User: What chemical problem does this site on the DUF2203 family protein from a Chloroflexota bacterium pose for a nanobody?

Reply: It mixes helices, strands and loops, with greasy side chains lying beside charged ones. A binder has to cover the hydrophobic parts while leaving the polar groups with either water or a hydrogen-bonding partner. Every structure and binding effect here is computed, so however plausible, none is a measurement.

User: The target sequence, possibly a single domain, is: MDAANETLPEAREILTVLAEHRLELIRLRDRLLELQNGDDAGGGGEALGRRDVAVADEKRLRLRMQGIIDQMQASVARLEELSITLRDIQTGLIDFPALVAGRQICLCWRLGEDQIEWWHELSEGFGGRRRLSELE

The starting nanobody is: QVKLEESGGGLVQAGRSLRLSCAASEHLNLSYKMGWFRQAPGKERESVAVIYGNGSSTSYADSVKGRFTISRDNAKKTLYLQMNSLKPEDTAVYYCAAKNLVTLDDPSWGQGTQVTVSS

In silico complex, binder last:
């Protein structure tokens, strides 16, 4: 229990950055879609020049998106090194595997909560979580 | 991108067990969640079970809790569904799915495998 709570400061930072990265990926995807929708614009000979610029811009956006994805994958790997399983980036939902009195359970925590106070069965998720005080 | 192929479906009597397998074309990193879904005739596809990360975090539909177990073997690139105490209402096409939690890609789906549970 105390060991899991000790990881929360780092987990909060990681989950906050993951949420920011996801928002940036959405912005970049939206810009990519705008470039693709704009490929009919322009006139005559300048249309080819605008197409070359659009292709170059698309390439830069894709490289930025891949770099963000790589950082996010490293963040998920770091959570797993801390014995944390990511369930959802948007809500910041995570699980910790735990063994309590020989019983295997999941400790449940969501970004915005203080210390770990909830658990659920392996078969359940956030909606089935119960207070840790009920285990005793 | 990732290709998924289900196997292990068939006809089985109620009360018996069946194990479904899903082979992935490549290793799925810890950013992937994987799951089993099913679709009965005339009904919408529904989630059956989901497994996250290295396999220690799972969730199940209420209708299958206690009877079905999802697991993954990363070395074999395979997802499993152990289905015990099968009922006629479990009859459906079962689909394997994988979703990368960090990318914006849509889920990858297998072709489905038929499970038929007779009385």
């Amino acid at each position: 229990m105390d060991a899991a709570n000790e990881t929360l400061p780092e987990a909060r930072e990681i989950l906050t950055v993951l949420a920011e990265h996801r928002l940036e990926l959405i912005r970049l995807r939206d810009r990519l879609l705008e470039l693709q929708n704009g490929d009919d614009a322009g006139g005559g000979g300048e249309a080819l020049g605008r197409r070359d610029v659009a292709v170059a811009d698309e390439k830069r956006l894709r490289l930025r998106m891949q770099g963000i994805i790589d950082q996010m994958q490293a963040s998920v790997a770091r959570l797993e090194e801390l014995s944390i399983t990511l369930r959802d980036i948007q809500t910041g939902l995570i699980d910790f595997p735990a063994l309590v009195a020989g019983r295997q359970i999941c400790l449940c925590w969501r970004l915005g909560e203080d210390q770990i106070e909830w658990w659920h069965e392996l078969s359940e998720g956030f909606g089935g979580r119960r207070r840790l005080s009920e285990l005793e | 991108q990732v290709k998924l192929e289900e196997s292990g479906g068939g006809l089985v009597q109620a009360g018996r067990s069946l194990r479904l397998s899903c082979a992935a074309s490549e290793h799925l990193n810890l950013s992937y969640k994987m799951g089993w879904f099913r679709q009965a005739p005339g009904k919408e596809r529904e989630s059956v079970a989901v497994i996250y990360g290295n396999g220690s975090s799972t969730s199940y539909a209420d209708s299958v809790k206690g009877r079905f177990t999802i697991s993954r073997d990363n070395a074999k690139k395979t997802l499993y569904l152990q289905m015990n105490s099968l009922k006629p209402e479990d009859t459906a096409v079962y689909y394997c799915a994988a979703k990368n939690l960090v990318t914006l890609d849509d889920p990858s789906w297998g072709q489905g495998t038929q499970v038929t549970v007779s009385s």

How do they meet?

Reply: Numbering runs sequentially along each chain, with no antibody scheme. The binder's CDR1 touches the target's helical Glu80, while CDR2 and nearby framework meet the strand residues Thr85, Arg87 and Asp95 and the loop at Leu122 and Ser123. CDR3 lies against a largely hydrophobic surface including Leu25, Ile26, Ile69, Met72 and Leu86. Each mutant is built on the running best and compared with it.

User: Is S59Y in CDR2 a predicted upgrade over the starting design?

Reply: No, it's a sideways move in the predictions. The binder's Ser59 only grazes the target's Arg87, Leu122, Ser123 and Glu124, and tyrosine grazes the same set except Glu124. The ring apparently finds nothing to settle against, so serine stays.

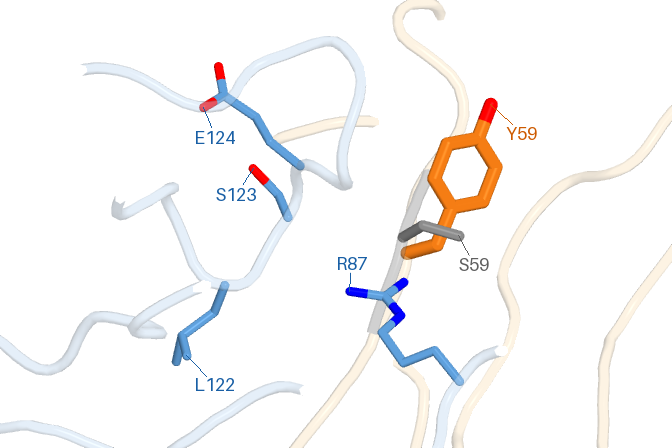
S59Y near the target's Arg87, Leu122, Ser123 and Glu124, with the old side chain gray, the new one orange and target residues blue. Each close-up shows one of several predicted models, with close polar atoms joined by dashes; the text goes by what most predictions agree on, which may be fewer bonds.

User: Is T58S, next door, expected to weaken or strengthen the association?

Reply: It's expected to do neither. The binder's Thr58 hydrogen-bonds through its backbone to the target's Arg87, and also bonds to the backbone of Leu122. Serine retains only the Leu122 bond. Threonine stays, though its methyl group seems dispensable.

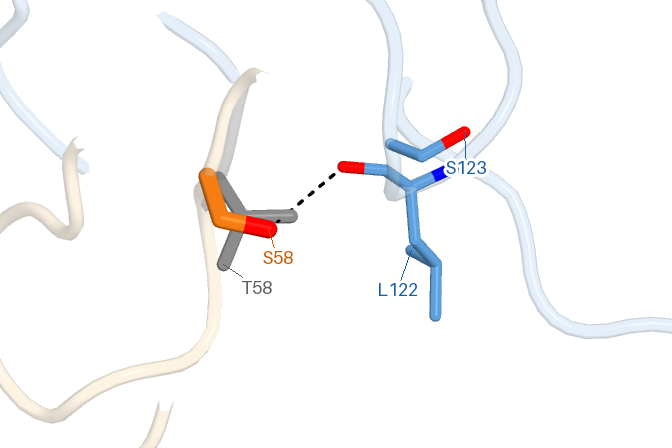
T58S beside the target's Leu122 and Ser123.

User: Does T58Q strengthen predicted binding?

Reply: No, predicted binding stays about the same. The longer glutamine loses both hydrogen bonds and merely brushes the target's Leu122. Threonine is kept, but the two mutants together suggest that these bonds contribute little net strength.

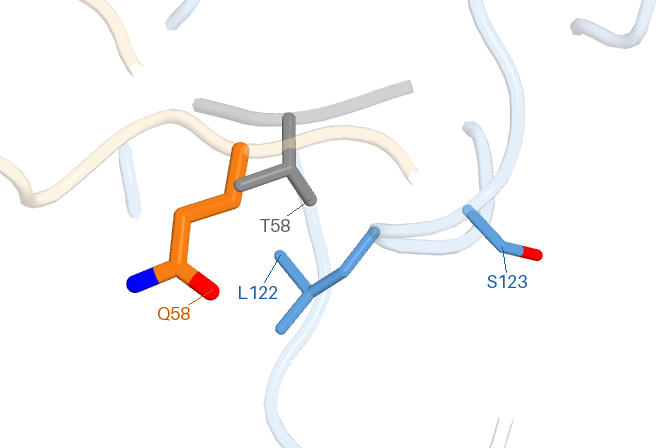
T58Q beside the target's Leu122 and Ser123.

User: Is Y52V in CDR2 bad news for modelled binding?

Reply: Yes, modelled binding suffers badly. The binder's Tyr52 rests against the target's Arg87, and with valine the complex has no reliable placement. An aromatic ring offers arginine a broad, electron-rich face, which a short branched side chain probably cannot replace.

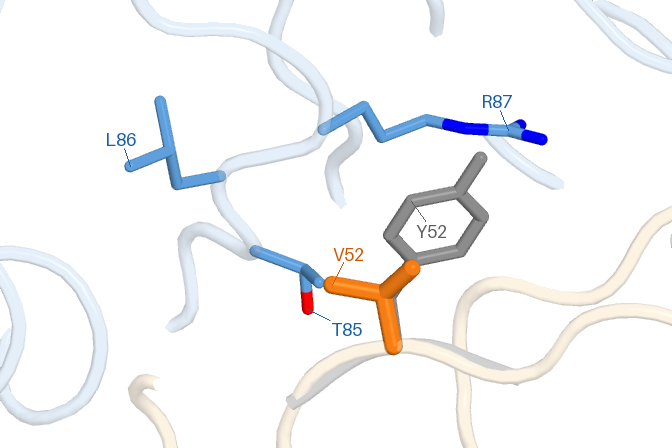
Y52V laid onto the earlier design's pose, by the target's Thr85, Leu86 and Arg87.

User: Is the binder predicted to bind better with S57K, also in CDR2?

Reply: No, it's predicted to bind far worse. The binder's Ser57 sits against the target's Thr85 and hydrogen-bonds to Asp95, whereas the lysine mutant's docking is uncertain. Lysine might seem a natural partner for aspartate, but it is likely too long here, and the target's positive Arg87 is close by.

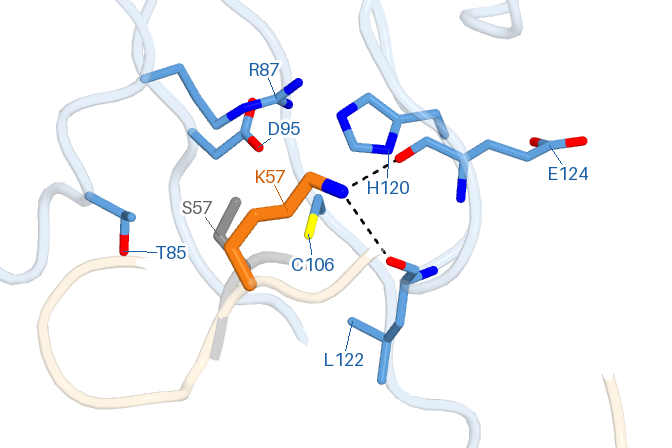
S57K among the target's Thr85, Arg87, Asp95 and neighboring residues.

User: Tell me what S31P in CDR1 together with Y52W does to computed affinity.

Reply: The pair lowers computed affinity sharply. The binder's Ser31 lightly touches the target's Gln73 and Val76, and Tyr52 leans on Arg87, but the mutant yields no trustworthy complex. Proline could distort the loop, or tryptophan could be too large, and their effects can't be separated.

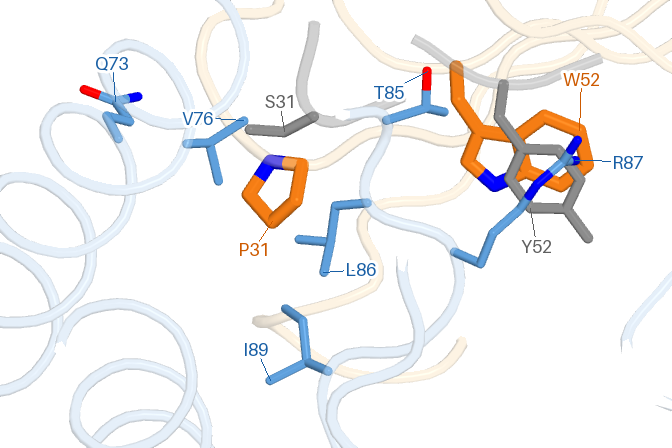
S31P and Y52W, with the target's Gln73, Val76 and Arg87 among the residues drawn.

User: Is S57W a predicted upgrade over the running best?

Reply: No, it's a predicted downgrade. Tryptophan contacts the target's Thr85, Pro97 and Cys106 but gives up serine's bond to Asp95. The binder also loses Asn54's bond to the target's Glu80, and its framework Tyr60 and Lys65 no longer press against Ser123. Along with the lysine result, this suggests that bulk at position 57 disturbs the wider fit.

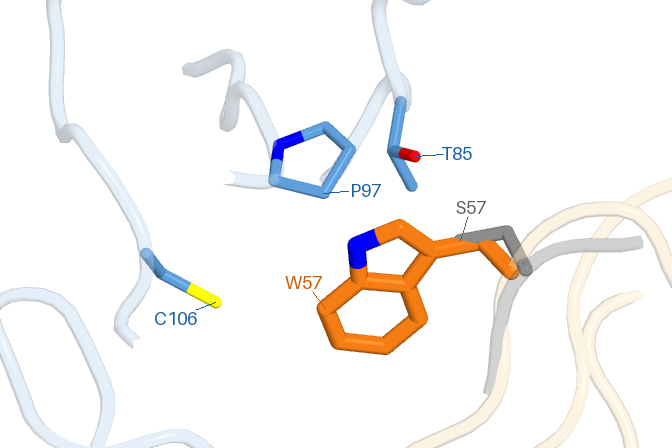
S57W by the target's Thr85, Pro97 and Cys106, with the old binder laid onto the new pose.

User: In the models, does L30G with S31E weaken or strengthen the association?

Reply: It greatly weakens the modelled association. These CDR1 mutations remove the leucine lying against the target's Glu80 and put an acid where serine skims Gln73 and Val76. No dependable pose emerges. Lost packing, a looser loop or repulsion from Glu80 could each contribute, and the starting design remains the running best.

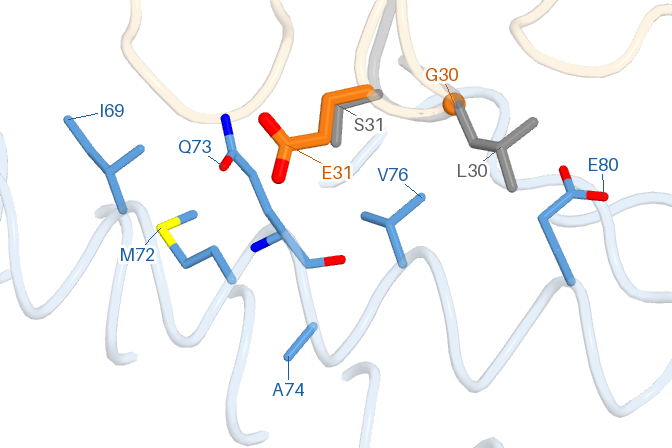
L30G and S31E laid onto the earlier design's pose, near the target's Gln73, Val76 and Glu80.

User: Does S56G in CDR2 strengthen predicted binding?

Reply: Yes, it strengthens predicted binding and becomes the running best. Serine's hydrogen bond to the target's Thr85 disappears, leaving glycine in faint contact with Thr85 and Cys106. The binder's Ser57 now nestles against the target's Asp95, although Asn54 loses its bond to Glu80. Glycine permits backbone angles that other residues resist, so a more comfortable turn may outweigh the lost bonds.

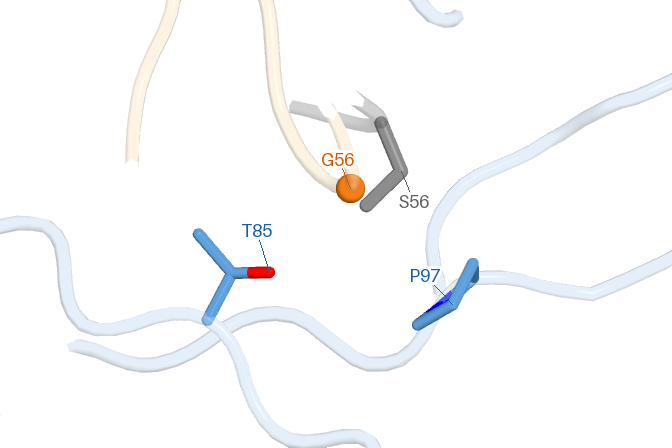
S56G near the target's Thr85 and Pro97.

User: Is L101I in CDR3 bad news for computed binding?

Reply: No, the computed news is neutral. Leucine and isoleucine both lie against the target's Leu86, so moving the branch point seems to matter little. Leucine stays in the running best.

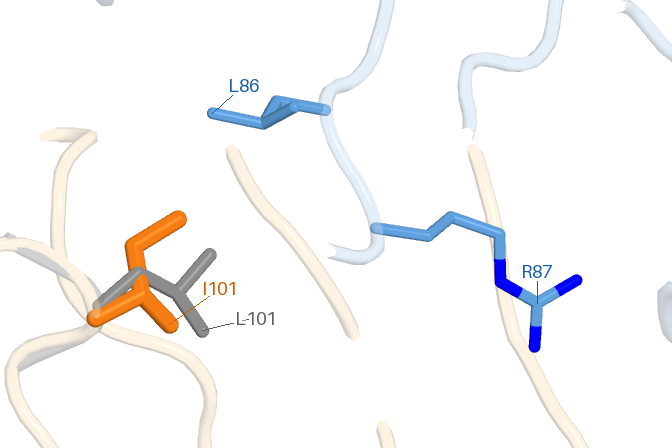
L101I beside the target's Leu86 and Arg87.

User: Is the binder expected to bind better with N29G in CDR1?

Reply: No, it's expected to bind about the same. The binder's Asn29 just reaches the target's Gln73, while glycine has no lasting contact. The neighboring Leu30 picks up the target's Ala77 without evident benefit, and the mutation isn't kept.

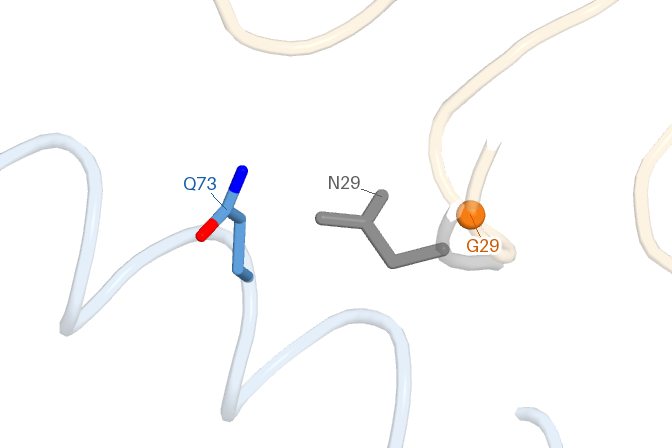
N29G near the target's Gln73.

User: Tell me what L104D in CDR3 does to predicted affinity.

Reply: It lowers predicted affinity. The binder's Leu104 fits against the target's Leu25, Ile26 and Arg29. Aspartate trades these for contact and a salt bridge with Arg22, and the binder's Asn29 settles against the target's Gln73. An ion pair must compete with water, and this one probably fails to repay the lost hydrophobic burial.

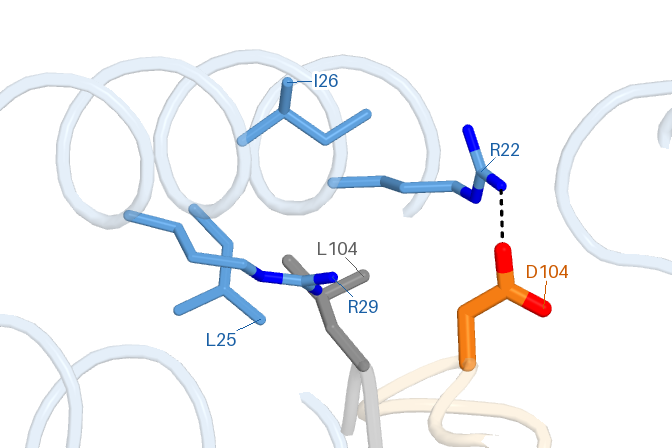
L104D among the target's Arg22, Leu25, Ile26 and Arg29.

User: Is L30P in CDR1 a predicted upgrade over the running best?

Reply: Yes, it's a predicted upgrade, and it's carried forward with S56G. Proline keeps leucine's contact with the target's Glu80 and adds Val76. The binder's Ser31 also closes on Val76, and its Asn54 lies against Glu80 with their hydrogen bond restored. Proline restricts the backbone, so it may hold CDR1 in a shape that suits this helix.

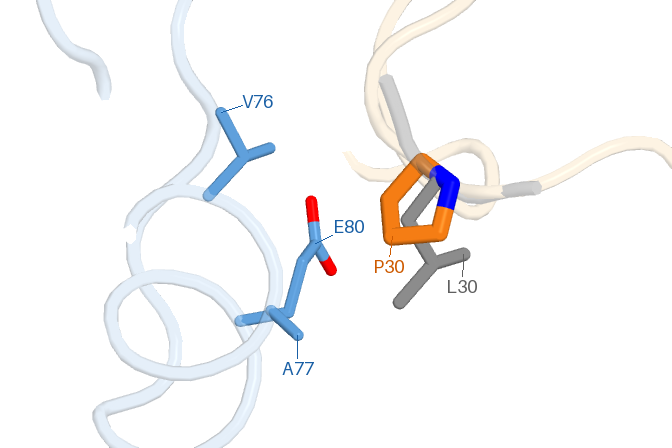
L30P by the target's Val76, Ala77 and Glu80.

User: Is N29G combined with T103G in CDR3 expected to weaken or strengthen the association?

Reply: Neither is expected. Position 29 again loses its light touch on the target's Gln73, and Gly103 gives up threonine's contact with Ile69, only skimming Leu25. The binder's Ser31 gains a hydrogen bond to Gln73, while its Val102 shifts from Gln73 toward Ile89. Gains and losses may cancel, and neither mutation is adopted.

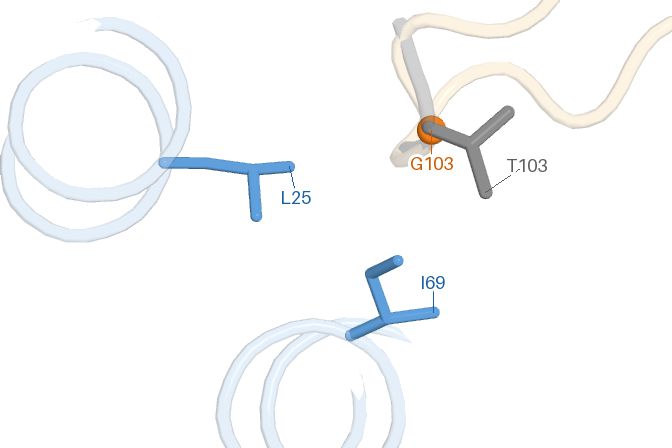
T103G near the target's Leu25 and Ile69.

User: Does K99G in CDR3 strengthen modelled binding?

Reply: No, modelled binding gets much weaker. Neither lysine nor glycine holds a steady contact with the target, yet the binder loses Asn54's bond to Glu80 and Thr58's backbone bond to Arg87. Direct contacts don't explain this. Lys99 may support the binder's loop structure, or glycine may make CDR3 too flexible.

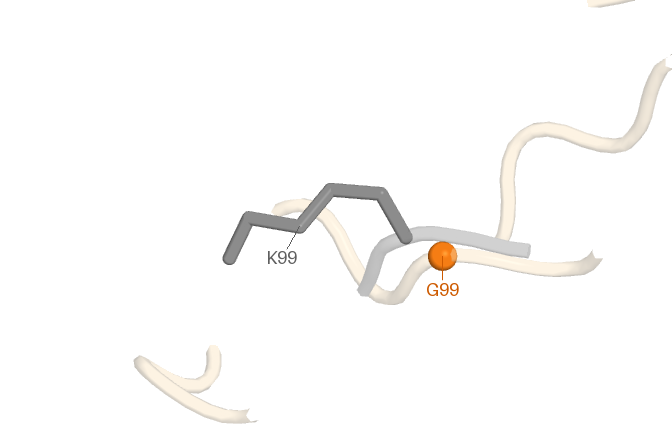
K99G, with no target residue close enough to be drawn.

User: Is L101Q with V102A, both in CDR3, bad news for predicted binding?

Reply: No, it's good news: predicted binding rises, and both join the running best. Gln101 exchanges leucine's contact with the target's Leu86 for hydrogen bonds to the backbone of Arg87 and Ile89, and it also rests against Ile89. Ala102 keeps valine's contact with Met72 but drops Gln73. Elsewhere, the binder's Lys65 gains a salt bridge to the target's Glu124, and its Ser57 stops leaning on Arg87. Glutamine may satisfy exposed backbone groups while alanine makes room, but neither can be credited alone.

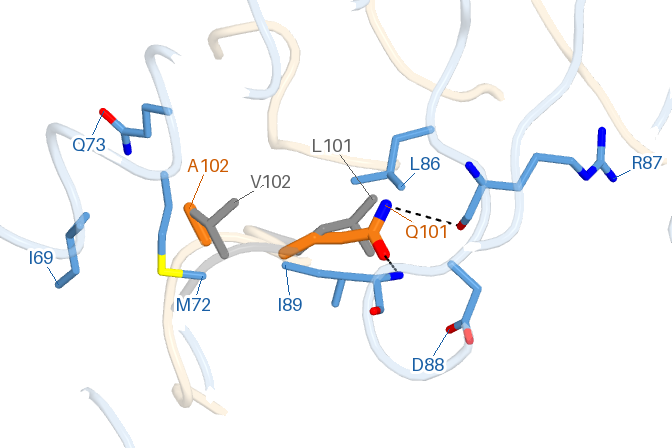
L101Q and V102A among the target's Met72, Gln73, Leu86, Arg87 and Ile89.

User: Is the binder predicted to bind better with S31V in CDR1?

Reply: No, it's predicted to bind worse. Valine turns serine's light touches on the target's Gln73 and Val76 into firm contact, and the binder's Pro30 regains a contact with Val76 that the running best lacks. The added contacts don't account for the decline. A branched side chain might strain the loop, and serine stays.

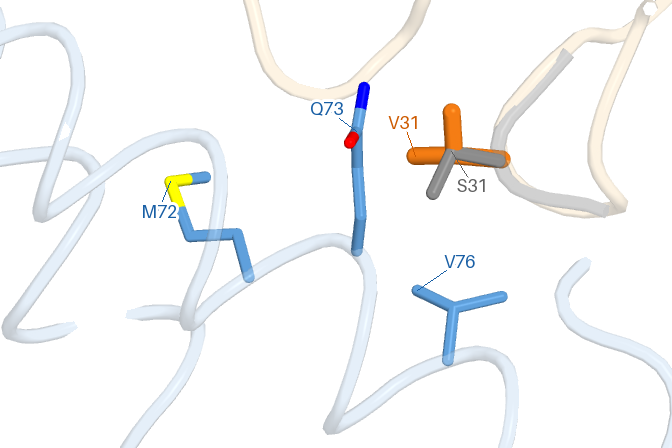
S31V by the target's Met72, Gln73 and Val76.

User: Tell me what N54S in CDR2 together with Q101L in CDR3 does to computed affinity.

Reply: The pair lowers computed affinity greatly, leaving the binding pose in doubt. The binder's Asn54 lies against the target's Glu80 and bonds to it through both backbone and side chain, while Gln101 bonds to the backbone of Arg87 and Ile89. Serine is shorter and leucine has no polar tip, so two anchors may fail at once, though their shares are unknown.

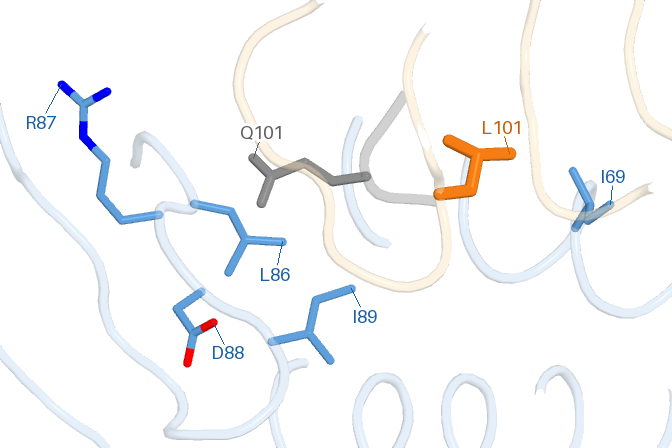
Q101L near the target's Ile69, Leu86, Arg87, Asp88 and Ile89.

User: Which design is best overall?

Reply: The one carrying L30P, S56G, L101Q and V102A. It is predicted to bind far better than the start, with a confidently modelled interface.

Its sequence is: QVKLEESGGGLVQAGRSLRLSCAASEHLNPSYKMGWFRQAPGKERESVAVIYGNGGSTSYADSVKGRFTISRDNAKKTLYLQMNSLKPEDTAVYYCAAKNQATLDDPSWGQGTQVTVSS

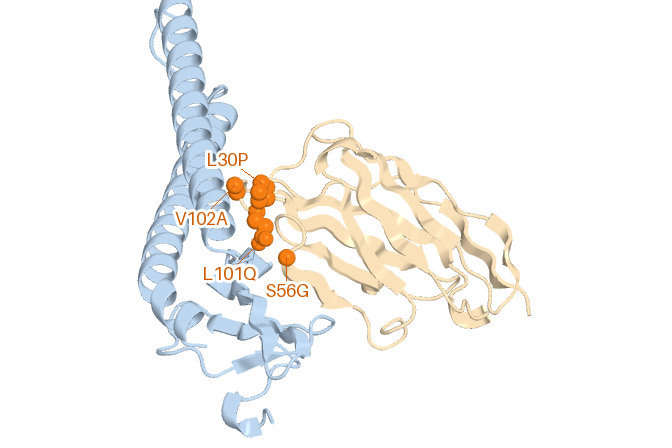
The whole final complex, with the target pale blue, the binder pale orange and side chains that differ from the start as orange spheres.

User: What does this target want from a binder?

Reply: Along the target's strands, the predictions favor a compact CDR2: Tyr52 against Arg87, a flexible Gly56, and a small polar Ser57 bonding to Arg87 and Asp95. At the target's Glu80, they favor the binder's rigid Pro30, with Asn54 supplying hydrogen bonds. Framework Tyr60 and Lys65 meet the target's Ser123 and Glu124, though neither is varied.

In CDR3, they favor Gln101 bonding to the target's backbone, paired with a small Ala102 against Met72, and a hydrophobic Leu104 on Leu25, Ile26 and Arg29. Lys99 is worth keeping despite having no steady target contact. Binder positions 29, 58, 59 and 103 appear more forgiving.

The predictions disfavor valine at binder positions 31 or 52, long or bulky side chains at 57, glycine at 99 and aspartate at 104, even when such a mutation brings extra contact or a salt bridge.